Biochemist: The target is a bacterial carrier domain-containing protein: MSLDTRLRSIFNTVLEIDASLPDSSLRYQETPGWDSLGAVLLISSIEEEFRIEIDTDRALKMETFDGAAQMLRELGVPD

The starting nanobody, numbered sequentially like the target, is: QVQLQESGGGLVQAGGSLRLSCTTSGFTSNNKVDSWFRQAPGEEREFVGAIGWRNPLKDYADSVKGRFTISRDNAKNTFYLQMNSLKTEDTAVYYCARIAYDENGRPYFVWGQGTQVTVSS

Predicted complex (target, then binder):
């Protein structure tokens, strides 16, 4: 599966959101469930799925789905 | 069964310091995210900070940045919240929490019972 597909599966599972929502609409503190609790769960699940370490600076900047996907590409996660 | 237990709460004067401890038991997963939350009377539970398993991802609420620090001692199955420069608005019940995963891989928090921190002016 692609990076984006794997990442969206994590968002859907962790945040319990409608799979039909566009990726571009997903935003920290606007998307249901994506509050401070949801963010901690997302980071944990992303690290587990992709077997990576996300440093604090990157974690603090993860505010959109597309930003999270770009962060993963920068950390070397292949498409 | 999995358990978390907070300790170290109490009464402290504004400007003072306090260290909370959370002892964990019964967890079988190596992937652990340890966190602290707090709840003041009449308010929703608020994120304070967290530390991750694979790196020391230390994320803190803006209201506590620079004053609170999370640390971990895996040999003792304990993680800590060091609270410095305490303010009256830090008064709350503090909860420790750890992320676990269900049979379907969905993450959820396992909560402690809470410890009261009261900061007097």
């Amino acid at each position: 599966m692609s990076l984006d597909t794997r990442l969206r599966s994590i968002f859907n599972t962790v945040l319990e959101i409608d799979a039909s929502l566009p990726d571009s609409s997903l935003r920290y503190q606007e998307t249901p469930g994506w509050d401070s609790l949801g963010a901690v769960l997302l980071i944990s699940s992303i690290e587990e799925e992709f077997r990576i370490e996300i440093d604090t600076d990157r974690a603090l900047k993860m505010e959109t789905f597309d930003g999270a996907a770009q962060m993963l590409r920068e950390l070397g996660v292949p498409d | 069964q999995v358990q978390l237990q907070e300790s170290g709460g109490g009464l402290v004067q504004a400007g003072g310091s306090l260290r909370l401890s959370c002892t964990t038991s019964g967890f079988t997963s190596n992937n652990k995210v340890d966190s602290w939350f707090r709840q003041a009377p009449g308010e929703e539970r608020e994120f304070v900070g967290a530390i991750g398993w694979r790196n020391p991802l230390k994320d803190y609420a803006d209201s506590v940045k620079g004053r609170f620090t999370i640390s971990r001692d895996n040999a003792k199955n304990t993680f800590y919240l060091q609270m410095n420069s305490l303010k009256t608005e830090d008064t709350a019940v503090y909860y420790c929490a750890r992320i676990a995963y269900d049979e379907n891989g969905r993450p959820y928090f396992v909560w402690g019972q809470g410890t009261q921190v009261t900061v007097s002016s």

Structural biologist: Every structure and binding effect here is computed rather than measured.

Biochemist: Is binding preserved with tyrosine in place of the nanobody's Asn31 and phenylalanine in place of Leu57?

Structural biologist: Preserved and improved, the predictions say, so both stay. Leu57 only grazed target Ile54; in a shifted pose, Phe57 meets target Ala39, Val40, Ile43, Ala59 and Leu60. Tyr31 finds no steady partner. Covering that hydrophobic patch plausibly helps, though neither edit is isolated.

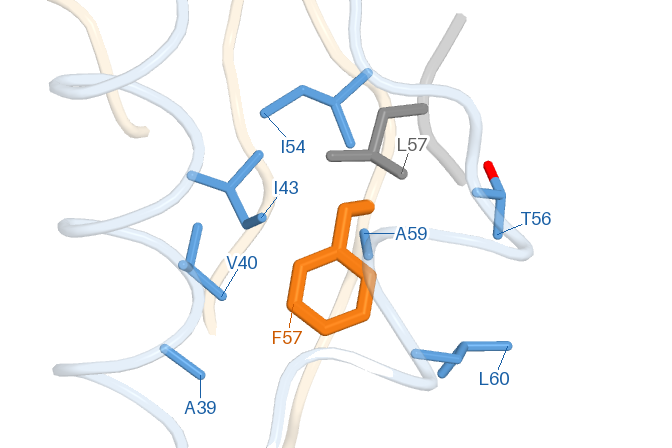
Phenylalanine (orange) in place of Leu57 (gray), with target residues including Val40, Ile43 and Leu60 in blue. Dashes in these pictures mark polar contacts in a single prediction; the description keeps to bonds found in a majority of the models.

Biochemist: How does isoleucine in place of Val33 compare with the best design so far?

Structural biologist: It probably underperforms, so valine stays. Val33 rests against target Val40 and Leu41, while the variant cannot be placed reliably. The extra carbon may fit poorly in this particular design.

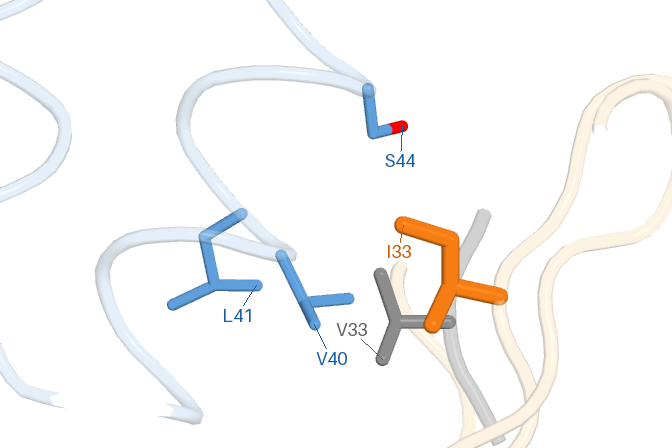
Isoleucine in place of Val33, with target Val40, Leu41 and Ser44.

Biochemist: Do tyrosine in place of Ile99 and threonine in place of Gly105 help or hurt?

Structural biologist: Neither, as modelled, and they are not kept. Tyr99 retains isoleucine's contact with target Leu41, while Thr105 loses only glycine's faint touch on target Thr13 and Val14.

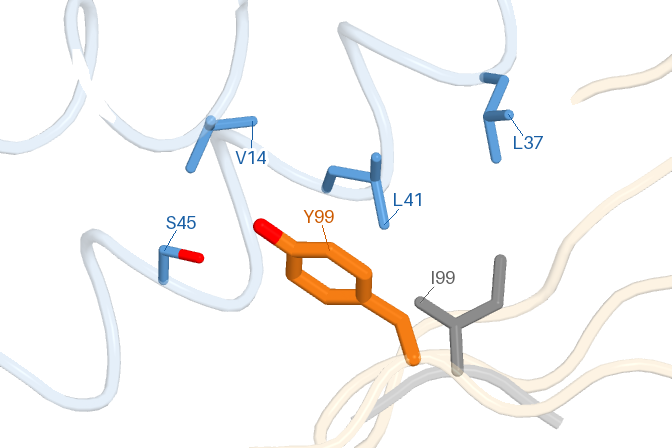
Tyrosine in place of Ile99, with target Leu37 and Leu41.

Biochemist: Is binding preserved with isoleucine in place of Ala50?

Structural biologist: No, predicted binding falls, so alanine stays. Its methyl sits against target Val40, possibly with no room for more, but the variant's placement is uncertain.

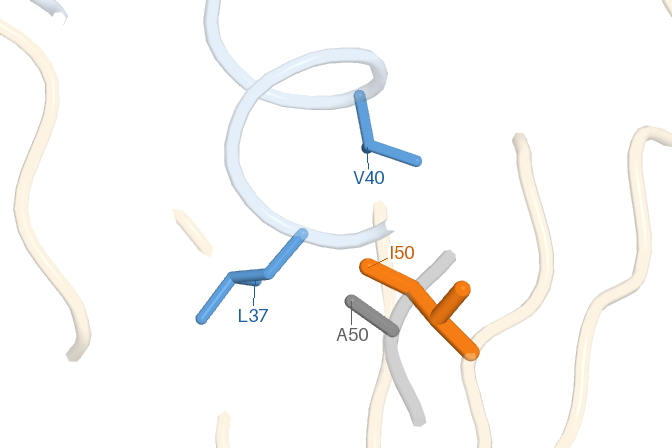
Isoleucine in place of Ala50, with target Leu37 and Val40.

Biochemist: How do you rate proline in place of Asp59 with tryptophan in place of Asn104?

Structural biologist: The pair probably underperforms and is dropped. Proline cannot reproduce Asp59's hydrogen bonds to target Tyr28 and Ser36, whereas Asn104 hardly reached target Thr13. Without a dependable pose, blame remains unclear.

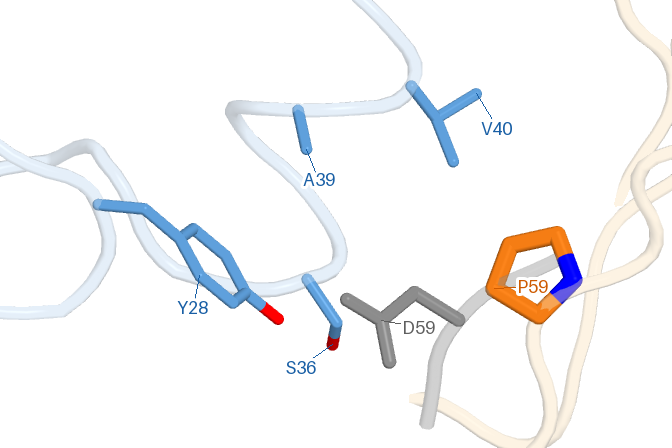
Proline in place of Asp59, with target Tyr28 and Ser36.

Biochemist: Do valine in place of Phe57, leucine in place of Ile99 and methionine in place of Pro107 help or hurt?

Structural biologist: They hurt predicted binding badly, and none stays. The originals covered the target's patch around Ile43, plus its Leu41 and Val14. Reshaping so much hydrophobic contact may spoil the fit, though no trustworthy pose emerges.

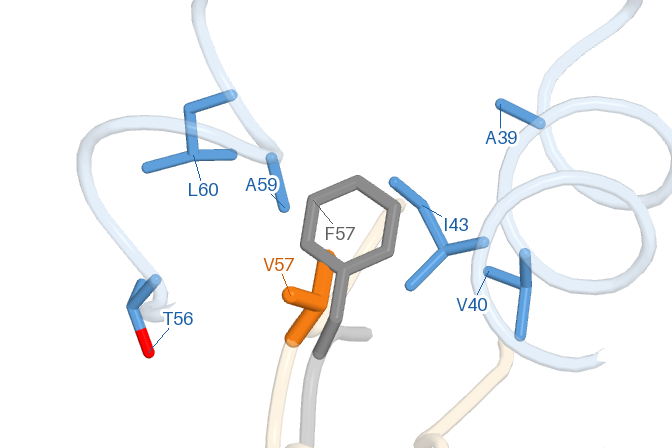
Valine in place of Phe57, with target Val40, Ile43 and Leu60.

Biochemist: Does binding hold with isoleucine in place of Asn55?

Structural biologist: No, it is predicted to weaken, so asparagine stays. It hydrogen-bonds to target Glu47 and the backbone of target Ile54, which isoleucine's side chain cannot do. The variant's own contacts are unresolved.

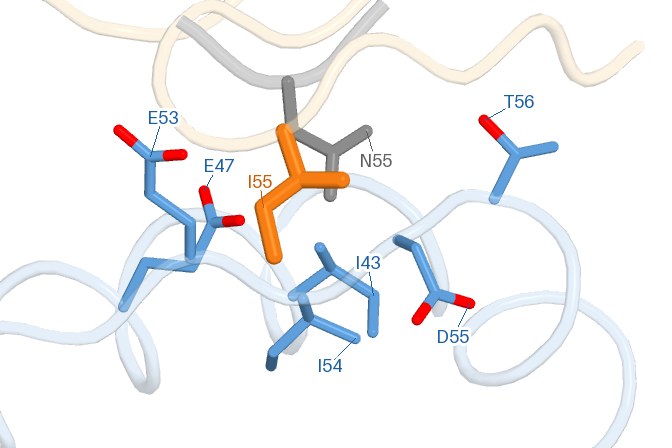
Isoleucine in place of Asn55, laid onto the earlier design's pose, with target Glu47 and Ile54.

Biochemist: Evaluate threonine in place of Gly52.

Structural biologist: It probably outperforms the best design so far by a wide margin, and is kept. Glycine scarcely reached target Val40 and Ser44; threonine settles against Ser44, perhaps filling a gap. Binder Arg54 gains a salt bridge to target Glu48, although binder Asn55 lets go of target Glu47.

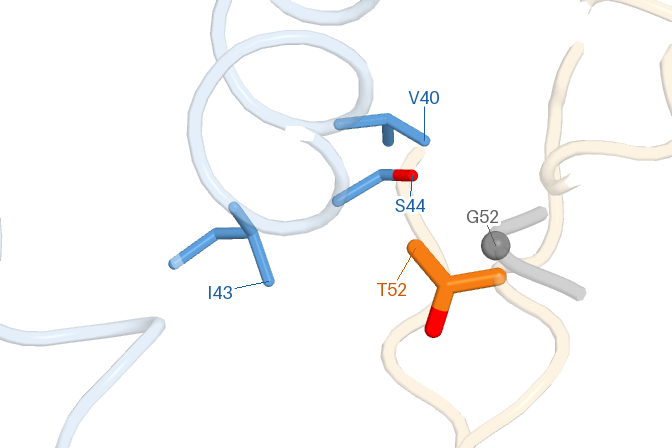
Threonine in place of Gly52, with target Val40, Ile43 and Ser44.

Biochemist: Does leucine in place of Ile99, alone, help or hurt?

Structural biologist: It hurts greatly in the prediction, so isoleucine stays. Both touch target Leu41, so that contact doesn't explain it. Binder Arg54 loses its bridge to target Glu48, suggesting that different branching disturbs the wider fit.

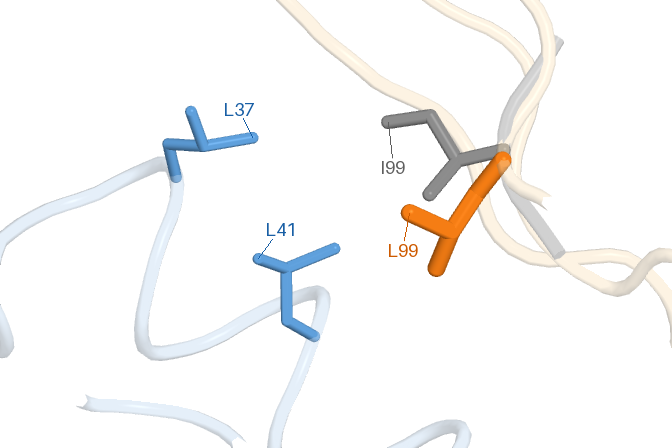
Leucine in place of Ile99, with target Leu37 and Leu41.

Biochemist: Is binding preserved with serine in place of Val33 and histidines in place of Asn55 and Asp59?

Structural biologist: No, it is expected to drop, and none is kept. Ser33 loosens the contact with target Val40. His55 adds target Asp55, and His59 reaches Val40 but forfeits the hydrogen bond to target Tyr28. Either loss could matter.

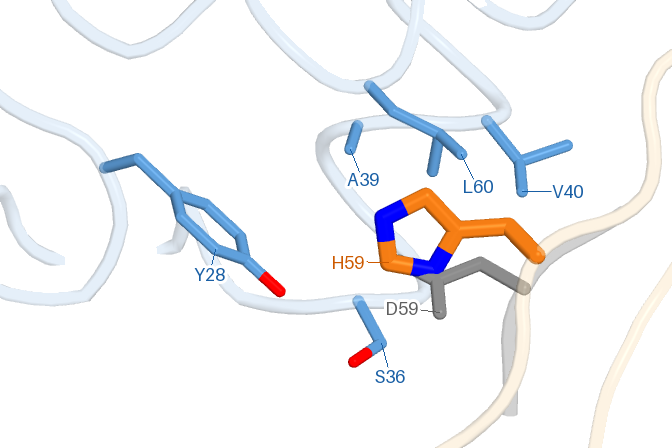
Histidine in place of Asp59, with target Tyr28, Ser36 and Val40.

Biochemist: Evaluate arginine in place of Lys32, leucine in place of Ile99 and histidine in place of Tyr101.

Structural biologist: That variant probably falls far short, and is discarded. Position 32's salt bridge moves from target Glu48 to Glu47, and position 101's hydrogen bond from target Leu41's backbone to Ser45. Leu99 still meets Leu41, but was costly alone and could explain the drop.

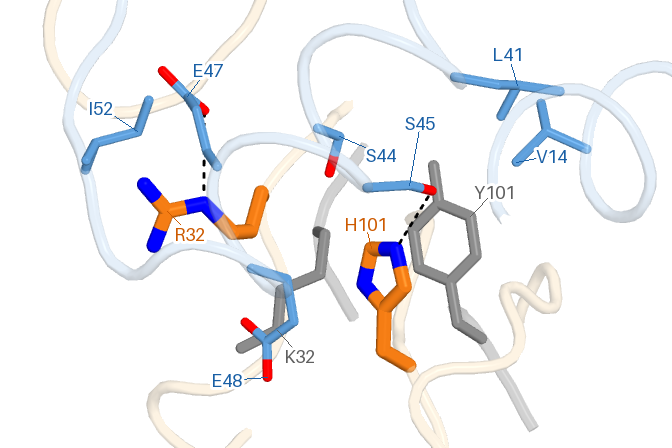
Histidine in place of Tyr101 and arginine in place of Lys32, with target Ser45, Glu47 and Glu48.

Biochemist: Do isoleucine in place of Val33, serine in place of Arg54 and phenylalanine in place of Tyr101 help or hurt?

Structural biologist: They help, as modelled, and all carry forward. Ile33 extends from target Val40 to Leu41 and Ser44. Ser54 trades the salt bridge with target Glu48 for a hydrogen bond to Glu47. Phe101 lies against target Leu41 instead of bonding to its backbone. Isoleucine hurt earlier, so either its new surroundings suit it or the other edits compensate.

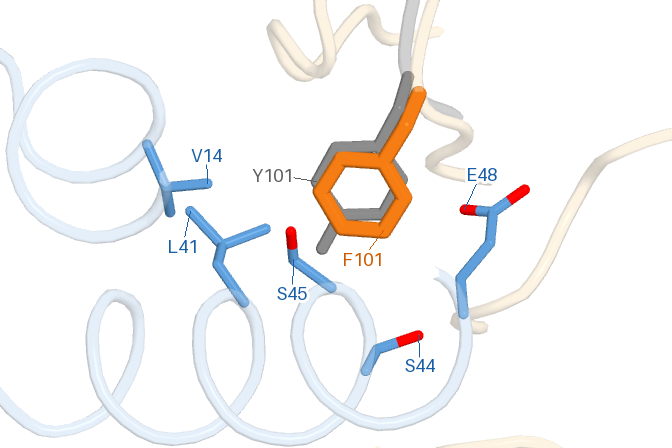
Phenylalanine in place of Tyr101, with target Leu41, Ser44 and Ser45.

Biochemist: Is binding maintained with leucine in place of Pro56 and threonine in place of Ile99?

Structural biologist: No, computed binding declines, so both are dropped. Leu56 reaches target Glu53 and Asp55 but loses proline's backbone hydrogen bond to target Thr56. Smaller, polar Thr99 only skims target Leu41, plausibly weakening the hydrophobic contact.

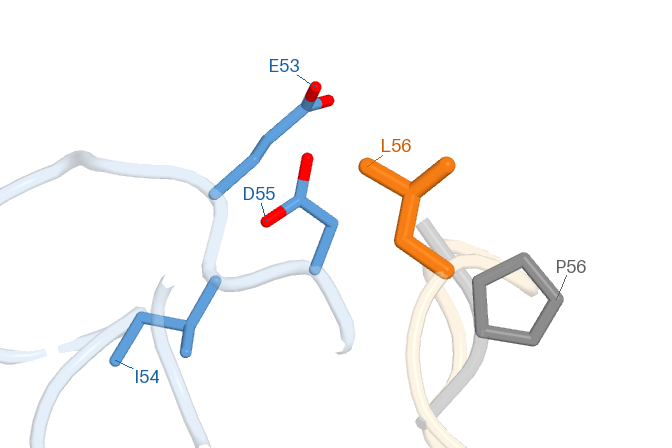
Leucine in place of Pro56, with target Glu53 and Asp55.

Biochemist: How do threonine in place of Asp59, leucine in place of Ile99 and valine in place of Pro107 fare?

Structural biologist: They probably underperform severely, and none stays. Thr59 loses the hydrogen bond to target Tyr28, and Leu99 slips away from target Leu41, which Val107 touches as proline did. Leucine is again a suspect.

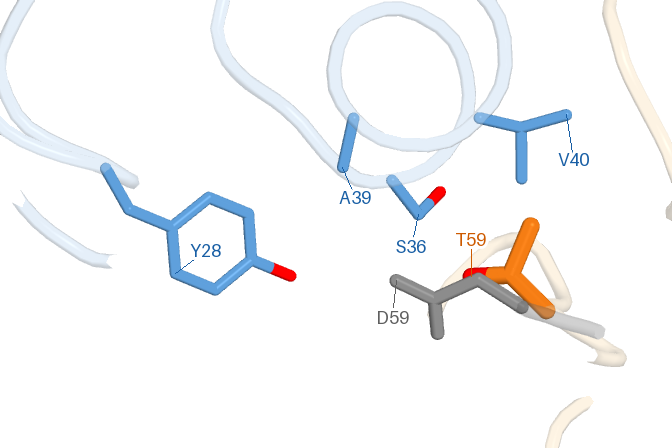
Threonine in place of Asp59, with target Tyr28, Ser36 and Val40.

Biochemist: Do arginine in place of Asn55 and glycine in place of Pro56 help or hurt?

Structural biologist: They are predicted to help, and both stay. Arg55 lies along target Glu53, Ile54 and Asp55, which asparagine merely brushed, and its positive charge should suit that acidic loop. Gly56 gives up the backbone bond to target Thr56, but its flexibility may help arginine settle.

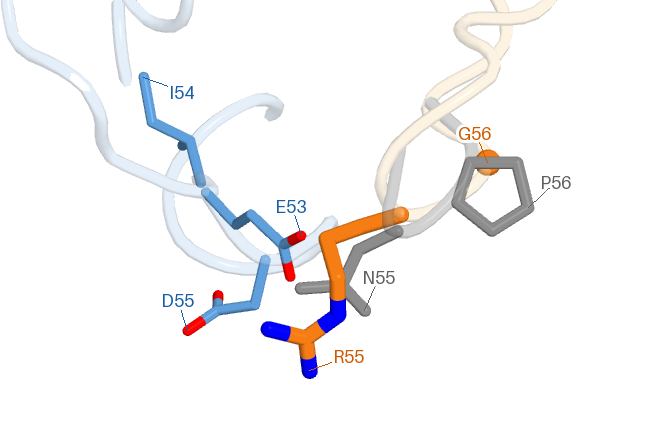
Arginine in place of Asn55 and glycine in place of Pro56, with target Glu53, Ile54 and Asp55.

Biochemist: Is binding preserved with tyrosine in place of Lys32 and valine in place of Ile33?

Structural biologist: Preserved and improved in the prediction, so both are kept. Tyr32, like lysine, makes little contact, and Val33 keeps target Val40 and Leu41 while losing Ser44. The benefit may be indirect: binder Tyr31 now meets target Glu47 and Glu48, and binder Thr52 meets target Ile43.

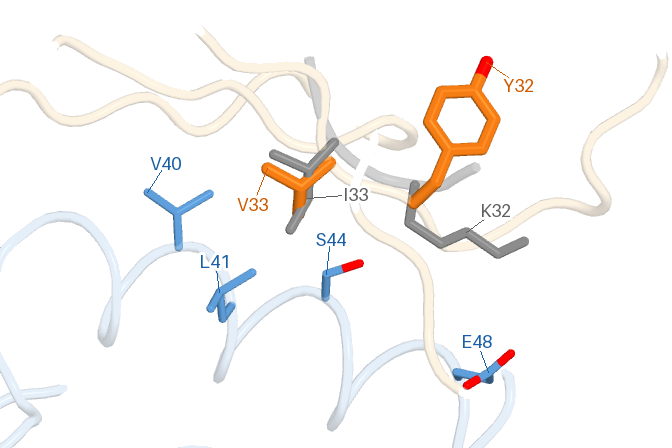
Valine in place of Ile33 and tyrosine in place of Lys32, with target Val40, Leu41 and Ser44.

Biochemist: Evaluate phenylalanine in place of Ser54 with alanine in place of Gly56.

Structural biologist: The pair probably trails the best design so far, and is dropped. Phe54 touches target Glu47 and Glu53 but loses serine's hydrogen bond to Glu47, plausibly a poor trade beside charged groups. Ala56, like glycine, only grazes target Thr56.

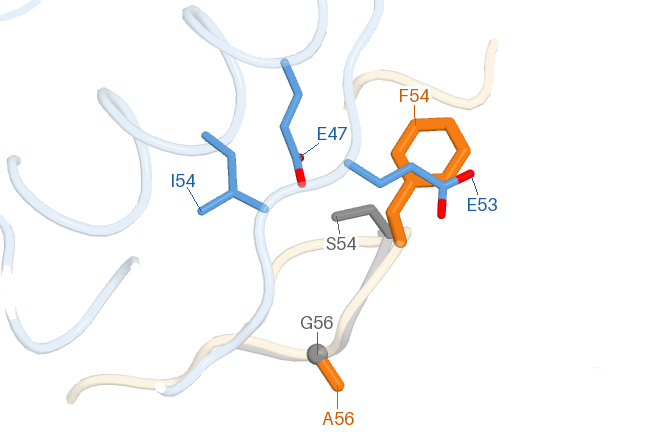
Phenylalanine in place of Ser54 and alanine in place of Gly56, with target Glu47 and Glu53.

Biochemist: Do valine in place of Phe57 and phenylalanine in place of Ile99 help or hurt?

Structural biologist: They hurt predicted binding, and neither stays. Val57 keeps target Ile43 and gains Asp55 but loses Val40, Ala59 and Leu60, apparently too small to span the patch. Phe99 retains target Leu41 while binder Phe101 loses it, so either edit could contribute.

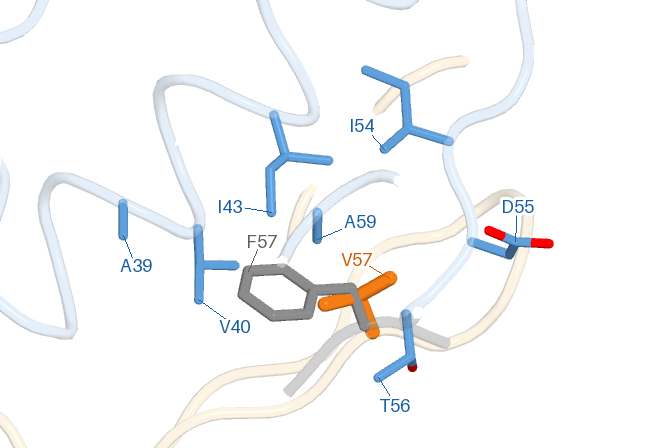
Valine in place of Phe57, with target Val40, Ile43 and Asp55.

Biochemist: Which design is best overall?

Structural biologist: The one that gains Tyr32 and regains Val33, predicted to be far better than the start, with a confidently modelled interface: QVQLQESGGGLVQAGGSLRLSCTTSGFTSNYYVDSWFRQAPGEEREFVGAITWSRGFKDYADSVKGRFTISRDNAKNTFYLQMNSLKTEDTAVYYCARIAFDENGRPYFVWGQGTQVTVSS

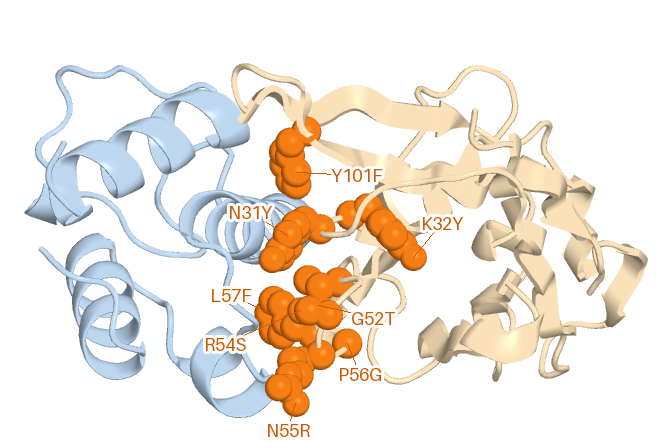
The final complex, with the target pale blue, the binder pale orange and side chains differing from the start as orange spheres.

Biochemist: What does this target want from a binder?

Structural biologist: The predictions favor closely fitted hydrophobic cover for its helical surface. That means aromatic Phe57 over target Val40, Ile43, Ala59 and Leu60, with binder Val33, Ile99 and Phe101 around target Leu41, and framework Phe37 and Phe47 on target Leu37. Nearby, they favor the binder's small Ala50 and its Thr52, the clearest single gain.

At the polar edges, they favor binder Asp59 bonding to target Tyr28, binder Ser54 bonding to target Glu47, and binder Arg55, beside flexible Gly56, pairing with target Glu53.

In the binder, they argue against leucine at 99 and isoleucine at 50 or 55. Less certainly, because those edits come in combinations, they disfavor shrinking Phe57, replacing Asp59 or putting phenylalanine at 54.